The binder covered a mixed surface of its target, a prolyl-tRNA synthetase associated domain-containing protein from Bacillales. Loop residues made up much of this surface, with strands and helices contributing the rest, and hydrophobic side chains lay among polar and basic ones. Every structure and binding effect described here was computed rather than measured.

Target sequence: MDKDKKVYYTLEQLDIDYTVQQHEAVFTSEDVKAITPAIKGMHCKNLFLRNKKGDVHYLAVLPDTKNLNLKELSKTIDSTNLSFASPGRLNKYLKVEPGSVSIFSLINDDDTNVKLIIDRDILECNVINFHPNINTATISLPIDGFYKYIKTLNNDITYIS

Starting minibinder, 63 residues: LPPGYEIVVTVFRAGGKLNLLIEVFRDGRRVNFLLVPDPHEANAEDAEVVQTIADDLLEEAQQ

Co-folded model of the target and the binder:
């Protein structure tokens, strides 16, 4: 099944309302700004991280306008030094390409290897936006739909400020 | 480094943002890379962070 179609299927099975917009590939925060006028709501950074040993992996989700400090985050979650996980690790655990990481990548984490970190600031919205595991589309869904999706995950979830 | 391998770390501006590109070459051909956009926001320019990424990219390229 195509990477994005698995996301749509999951949302349909959960009876979650959503819309999809197609666009040029998005790689950076500046690219997100190019689509923001046309796509309203909360836009997020989705960062795939690993601890120093490389045996624990995290998906950190925060507002795209906010900076994440790896040293501060490691202290907050009581982890050893954090770094960005390589494309090989991303493919192994989440089955997506670096530019396409999203909250929906956890659909591919069958063994719940990845710990989810949510910045509470992303919840201060009516509509939230994520890639459907491809970087040429954006899913918009109501925040209640986001909560419904999150409730289906068995991954460890930590909320931070 | 294993024979024939080269690691190149590049910091550059594109679209008004700083970017960090870490590349692994074998015999002059790029075989792995990671682009970290806006590295300042995550302290990704830290030498230990860069080294960790580079080690992973190199290990993967040899598989």

Each candidate carried one substitution in the binder and was compared with the incumbent, the best design up to that point.

## Candidate 1: N19H

N19H altered the binder's second strand, where Asn19 only grazed target Thr28. With this substitution, predicted binding improved greatly, and the candidate became the incumbent. His19 also just brushed Thr28, but binder Asp38 gained a backbone hydrogen bond to target Lys45, and binder His40 settled against target Asn67 and Leu68. Binder Val49 left target Ser83. The benefit was probably indirect, through repositioning of the binder's loop.

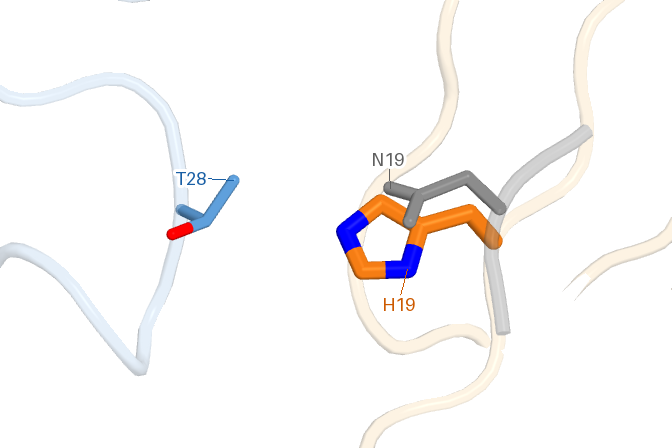
N19H beside target Thr28, with the old side chain gray, the new one orange and target residues blue. Dashes in these pictures mark polar contacts in a single prediction; the text counts only contacts that most of the models share.

## Candidate 2: L34V

L34V shortened Leu34, which rested on target Pro87 from the binder's third strand. When it was applied, predicted binding weakened sharply. No reliable bound arrangement emerged, perhaps because valine could not reach the proline ring.

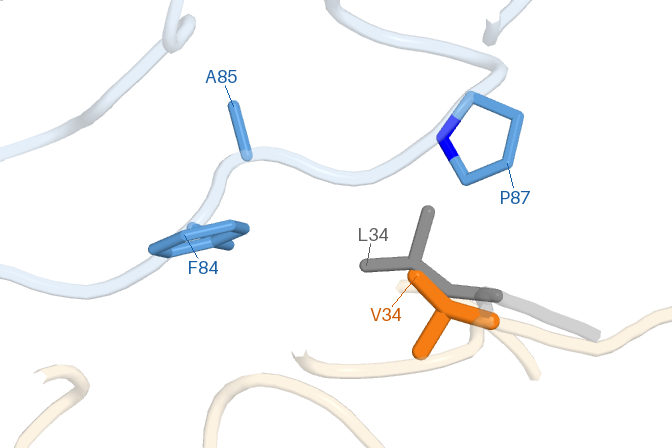
L34V with target Phe84, Ala85 and Pro87.

## Candidate 3: F33M

F33M replaced the neighbouring Phe33, which scarcely met target Pro87. I judged it a heavy loss for predicted binding. Met33 was equally peripheral, yet binder Asp38 lost its backbone bond to target Lys45, and binder Asn43 and Val49 left target Phe84. The aromatic ring may have supported the binder's own fold.

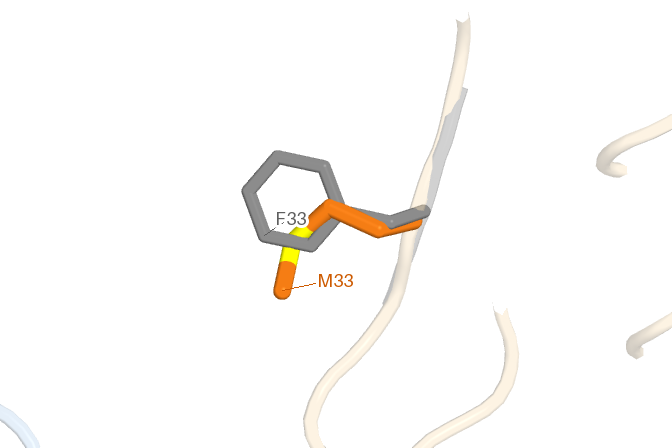
F33M, with no target residue near enough to draw.

## Candidate 4: A47P

A47P lay early in the binder's second helix, where Ala47 had no lasting target contact. The model suggested that recognition was essentially unaffected, and the incumbent stood. Pro47 likewise stayed clear of the target, and proline is often tolerated near the start of a helix.

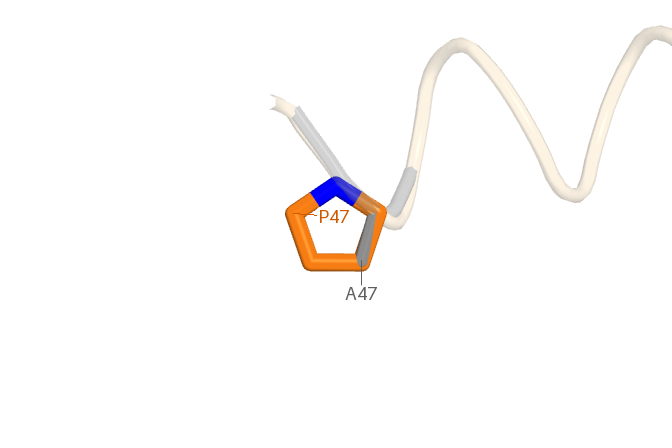
A47P, with no target residue within drawing range.

## Candidate 5: H40E

H40E changed the binder loop residue that lay against target Asn67, Leu68 and Asn69. With glutamate there, predicted binding weakened. Glu40 kept Asn67 and Leu68 but lost Asn69. Binder Lys17 reached target Glu30, while binder Asp38 lost its backbone bond to target Lys45 and binder Asn43 left target Phe84. The histidine ring probably seated the loop better than a flexible acid could.

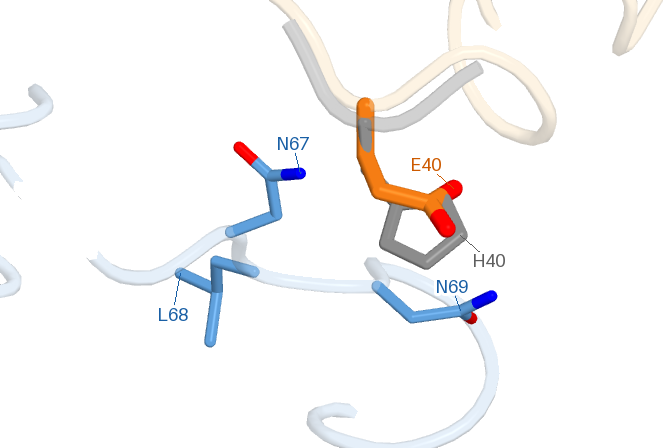
H40E with target Asn67, Leu68 and Asn69.

## Candidate 6: D38N

D38N neutralised binder loop residue Asp38, which met target Lys45 through packing, a salt bridge and a backbone hydrogen bond. When it was applied, modelled binding fell steeply. Asn38 held no stable contact, binder His40 left target Leu68 and Asn69, and binder Asn43 lost its bond to the Leu68 backbone. Since asparagine is similar in size, the charge appeared to anchor the whole loop.

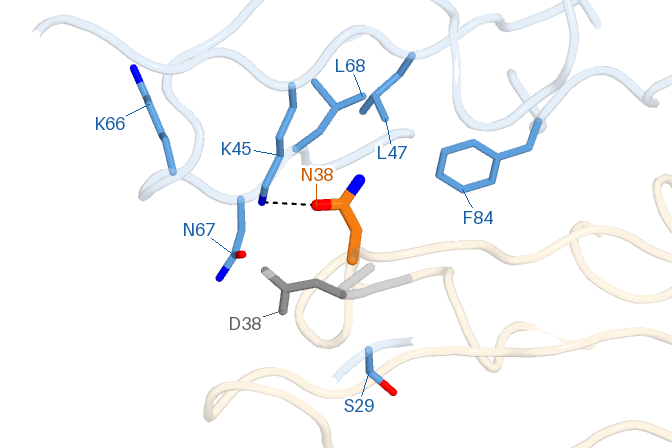
D38N among target residues including Lys45, Asn67, Leu68 and Phe84.

## Candidate 7: N43V

N43V fell in the binder's first helix, where Asn43 hydrogen-bonded to the backbone of target Leu68 and Leu70 and leaned on Leu70 and Phe84. I counted it a loss for predicted binding. Val43 kept the packing but not the hydrogen bonds, and binder Val49 left target Phe84. The exposed target backbone evidently favored a polar partner.

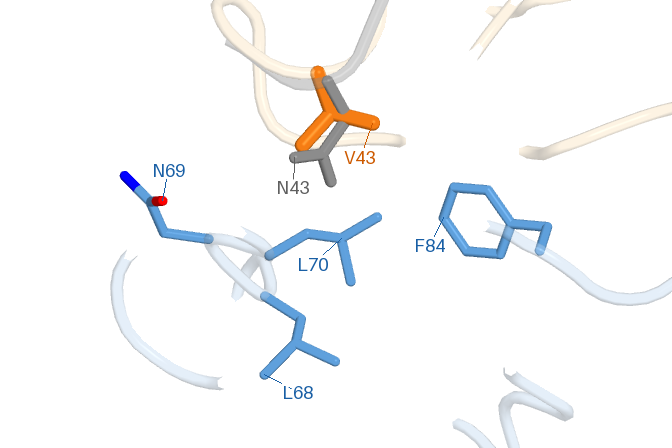
N43V with target Leu68, Asn69, Leu70 and Phe84.

## Candidate 8: T52V

T52V removed the hydroxyl from Thr52, which sat against target Arg50 and Ser83 from the binder's second helix. The model indicated little change in recognition, and the substitution was not kept. Val52 touched the same residues, suggesting that the shared branched shape mattered more than polarity.

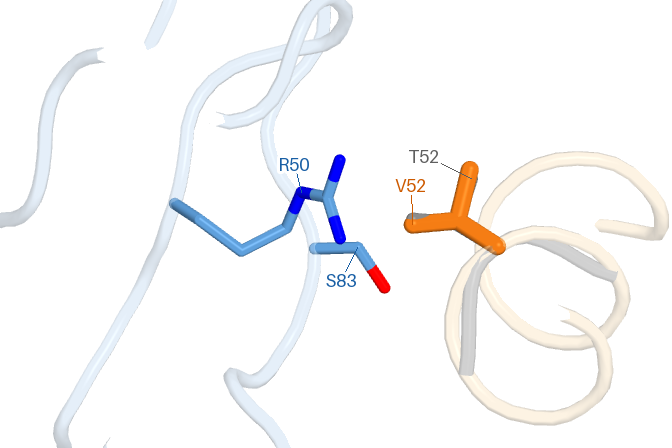
T52V with target Arg50 and Ser83.

## Candidate 9: D56Y

D56Y, a turn further along that helix, replaced an aspartate that formed salt bridges with target Arg50 and Arg89 and also touched Ser86. With tyrosine, predicted binding was far weaker. The complex could not be modelled with confidence. A bulky, neutral ring probably both crowded the site and left the arginines without a countercharge.

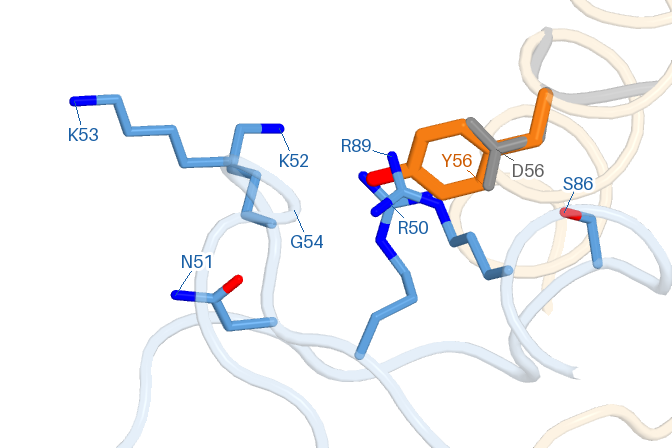
D56Y laid onto the earlier design's pose, near target Arg50, Ser86 and Arg89.

## Candidate 10: D46A

D46A truncated Asp46, which formed a salt bridge with target Lys71 from the loop between the binder's helices. When it was applied, predicted binding dropped markedly. No dependable pose remained. Losing the charge pair may have been responsible, although aspartate can also stabilise the start of a helix.

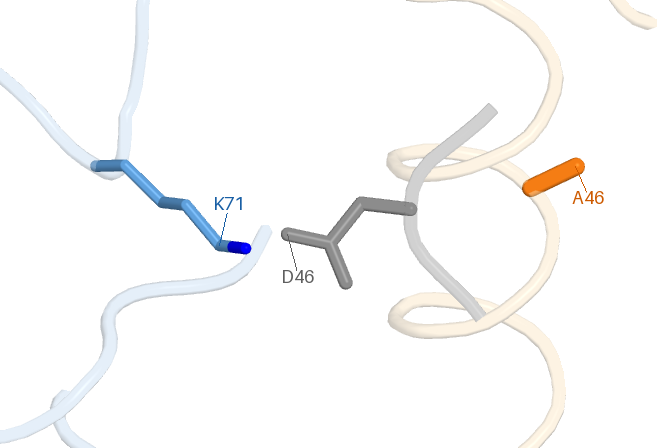
D46A superimposed on the earlier design's pose, beside target Lys71.

## Candidate 11: D46V

D46V put a branched hydrophobic residue in place of the same aspartate opposite target Lys71. I rated it a severe loss for predicted binding. The placement was again uncertain. Neither alanine nor valine could stand in, which pointed to the carboxylate without separating its interface and structural roles.

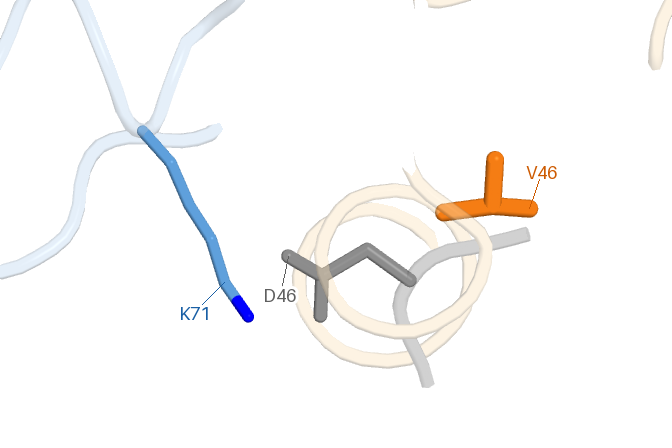
D46V overlaid on the earlier design's pose, beside target Lys71.

## Candidate 12: P39I

P39I altered binder loop residue Pro39, which made only glancing contact with target Asn67. The model suggested that it enhanced recognition, and this candidate, which retained N19H, became the incumbent. Ile39 lay against target Phe84, while binder Asn43 gave up that contact. An aliphatic side chain was plausibly a better cover for the aromatic ring than a polar amide.

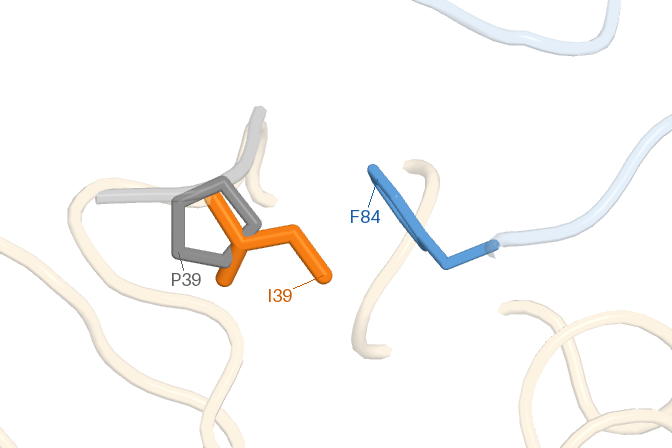
P39I with target Phe84.

## Candidate 13: E60L

E60L came late in the binder's second helix, where Glu60 hydrogen-bonded to target Ser86 and the backbone of Gly88. With leucine, predicted binding weakened greatly. Leu60 merely skimmed those residues, and binder Leu57 lost target Pro87, although binder Asp56 gained a bond to Ser86. The likely cause was leucine's inability to accept hydrogen bonds at the start of the target's helix.

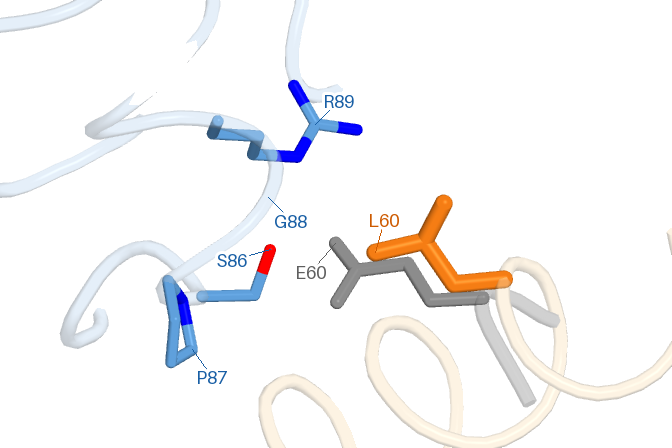
E60L with target Ser86, Pro87, Gly88 and Arg89.

## Candidate 14: E60P

E60P exchanged the same glutamate, the partner of target Ser86 and Gly88, for proline. When it was applied, computed binding declined, though less than with leucine. Pro60 had no persistent contact, and binder Leu57 again left target Pro87. Binder Asp56 now bonded to both the side chain and backbone of Ser86, perhaps partly compensating for the missing glutamate.

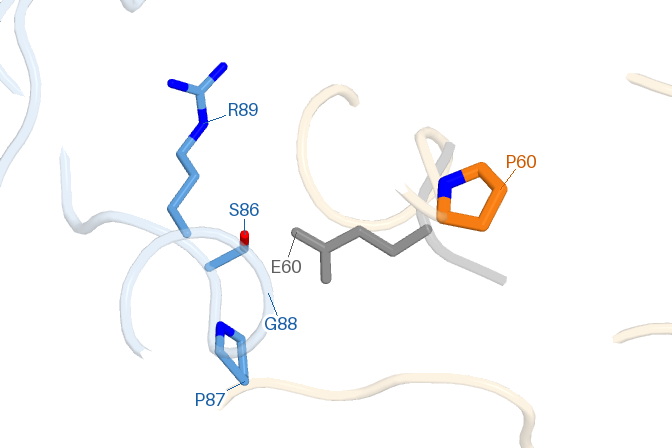
E60P with target Ser86, Pro87, Gly88 and Arg89.

## Candidate 15: I53T

I53T made Ile53, which pressed on target Phe84 from the binder's second helix, smaller and more polar. I considered it a setback for predicted binding. Thr53 hardly reached target Ser83 or Phe84, binder Ile39 left Phe84, and binder Val49 lost its backbone bond to Ser83. Binder Leu20 and Asn43 moved onto Phe84 and binder Asp56 onto target Arg50, but these contacts apparently could not replace the snug hydrophobic fit.

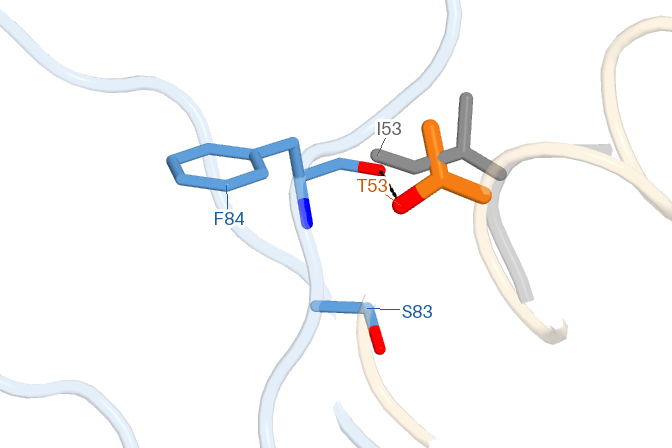
I53T with target Ser83 and Phe84.

## Candidate 16: E48R

E48R reversed the charge of Glu48, in the binder's second helix, which formed a salt bridge with target Lys52 and a hydrogen bond with Asn81. The model left recognition about level, and the incumbent remained. Arg48 only brushed Asn81. Elsewhere, binder Lys17 bonded to target Ser29 but approached the like-charged target Lys33. Either these changes balanced or the original contacts contributed little.

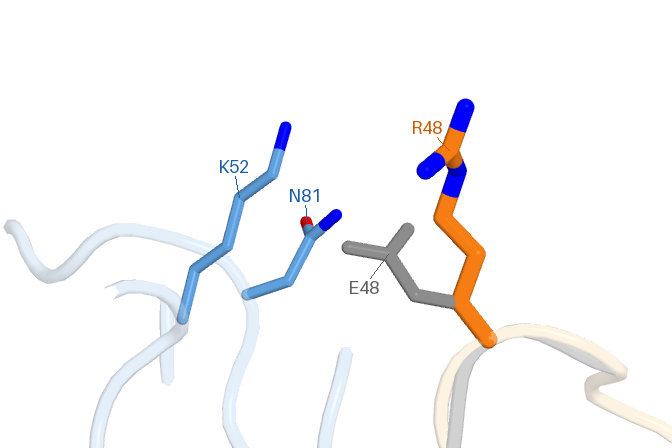
E48R with target Lys52 and Asn81.

## Candidate 17: A42Q

A42Q lengthened Ala42, in the binder's first helix, which barely reached target Asn69. With glutamine, predicted binding held steady, and the change was not adopted. Gln42 hydrogen-bonded to Asn69, but that gain may have been offset by the cost of desolvating and ordering a flexible side chain.

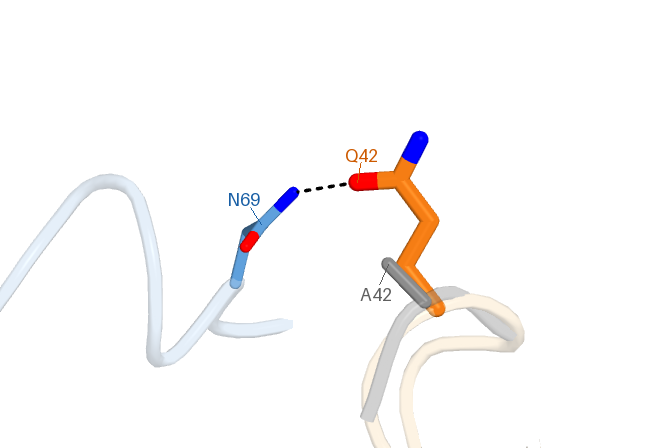
A42Q with target Asn69.

## Candidate 18: E48K

E48K placed lysine where binder Glu48 had engaged target Lys52 and Asn81. When it was applied, predicted binding persisted nearly unchanged, and the incumbent was retained. Lys48 made only slight contact with Asn81, and no compensating contacts appeared. Together with the arginine result, this suggested that the original salt bridge and hydrogen bond were dispensable.

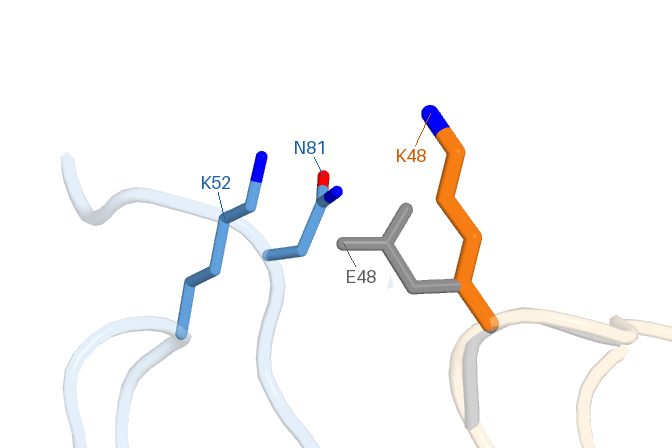
E48K with target Lys52 and Asn81.

## What the predictions favored

The best design was candidate 12, combining N19H and P39I. Its interface was modelled with confidence, and its predicted binding far exceeded that of the starting design.

Final sequence: LPPGYEIVVTVFRAGGKLHLLIEVFRDGRRVNFLLVPDIHEANAEDAEVVQTIADDLLEEAQQ

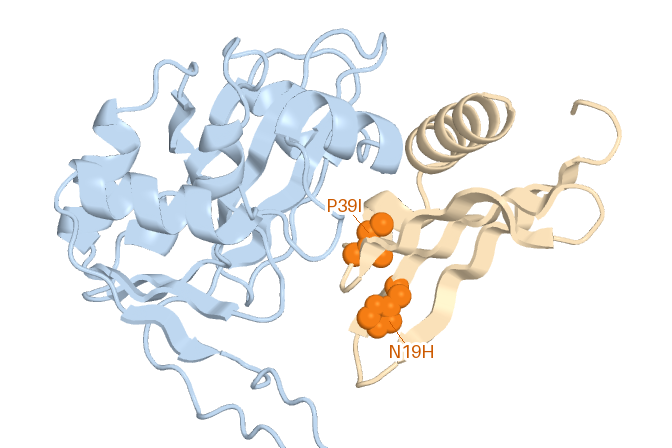
The final complex, with the target pale blue, the binder pale orange and the side chains that differ from the start as orange spheres.

The predictions favored a hydrophobic centre, with binder Val36, Ile39, Val49 and Ile53 around target Phe84, and binder Leu34 and Leu57 on target Pro87. Around it they favored acids at specific sites: binder Asp38 for target Lys45, binder Asp56 for target Arg50 and Arg89, and binder Glu60 for target Ser86 and Gly88. Binder Asp46 also resisted replacement, although its salt bridge to target Lys71 was not among the final contacts. The target segment from Asn67 to Leu70 was best served by the ring of binder His40 and the backbone-binding amide of binder Asn43. Binder His19 and Phe33 seemed to help indirectly.

Binder positions 42, 47, 48 and 52 tolerated the substitutions tried, without predicted gain. The changes to avoid were shrinking the hydrophobic residues at binder positions 34 and 53, removing the acids at 38, 46, 56 and 60, making 43 nonpolar, and giving up the rings at 33 and 40.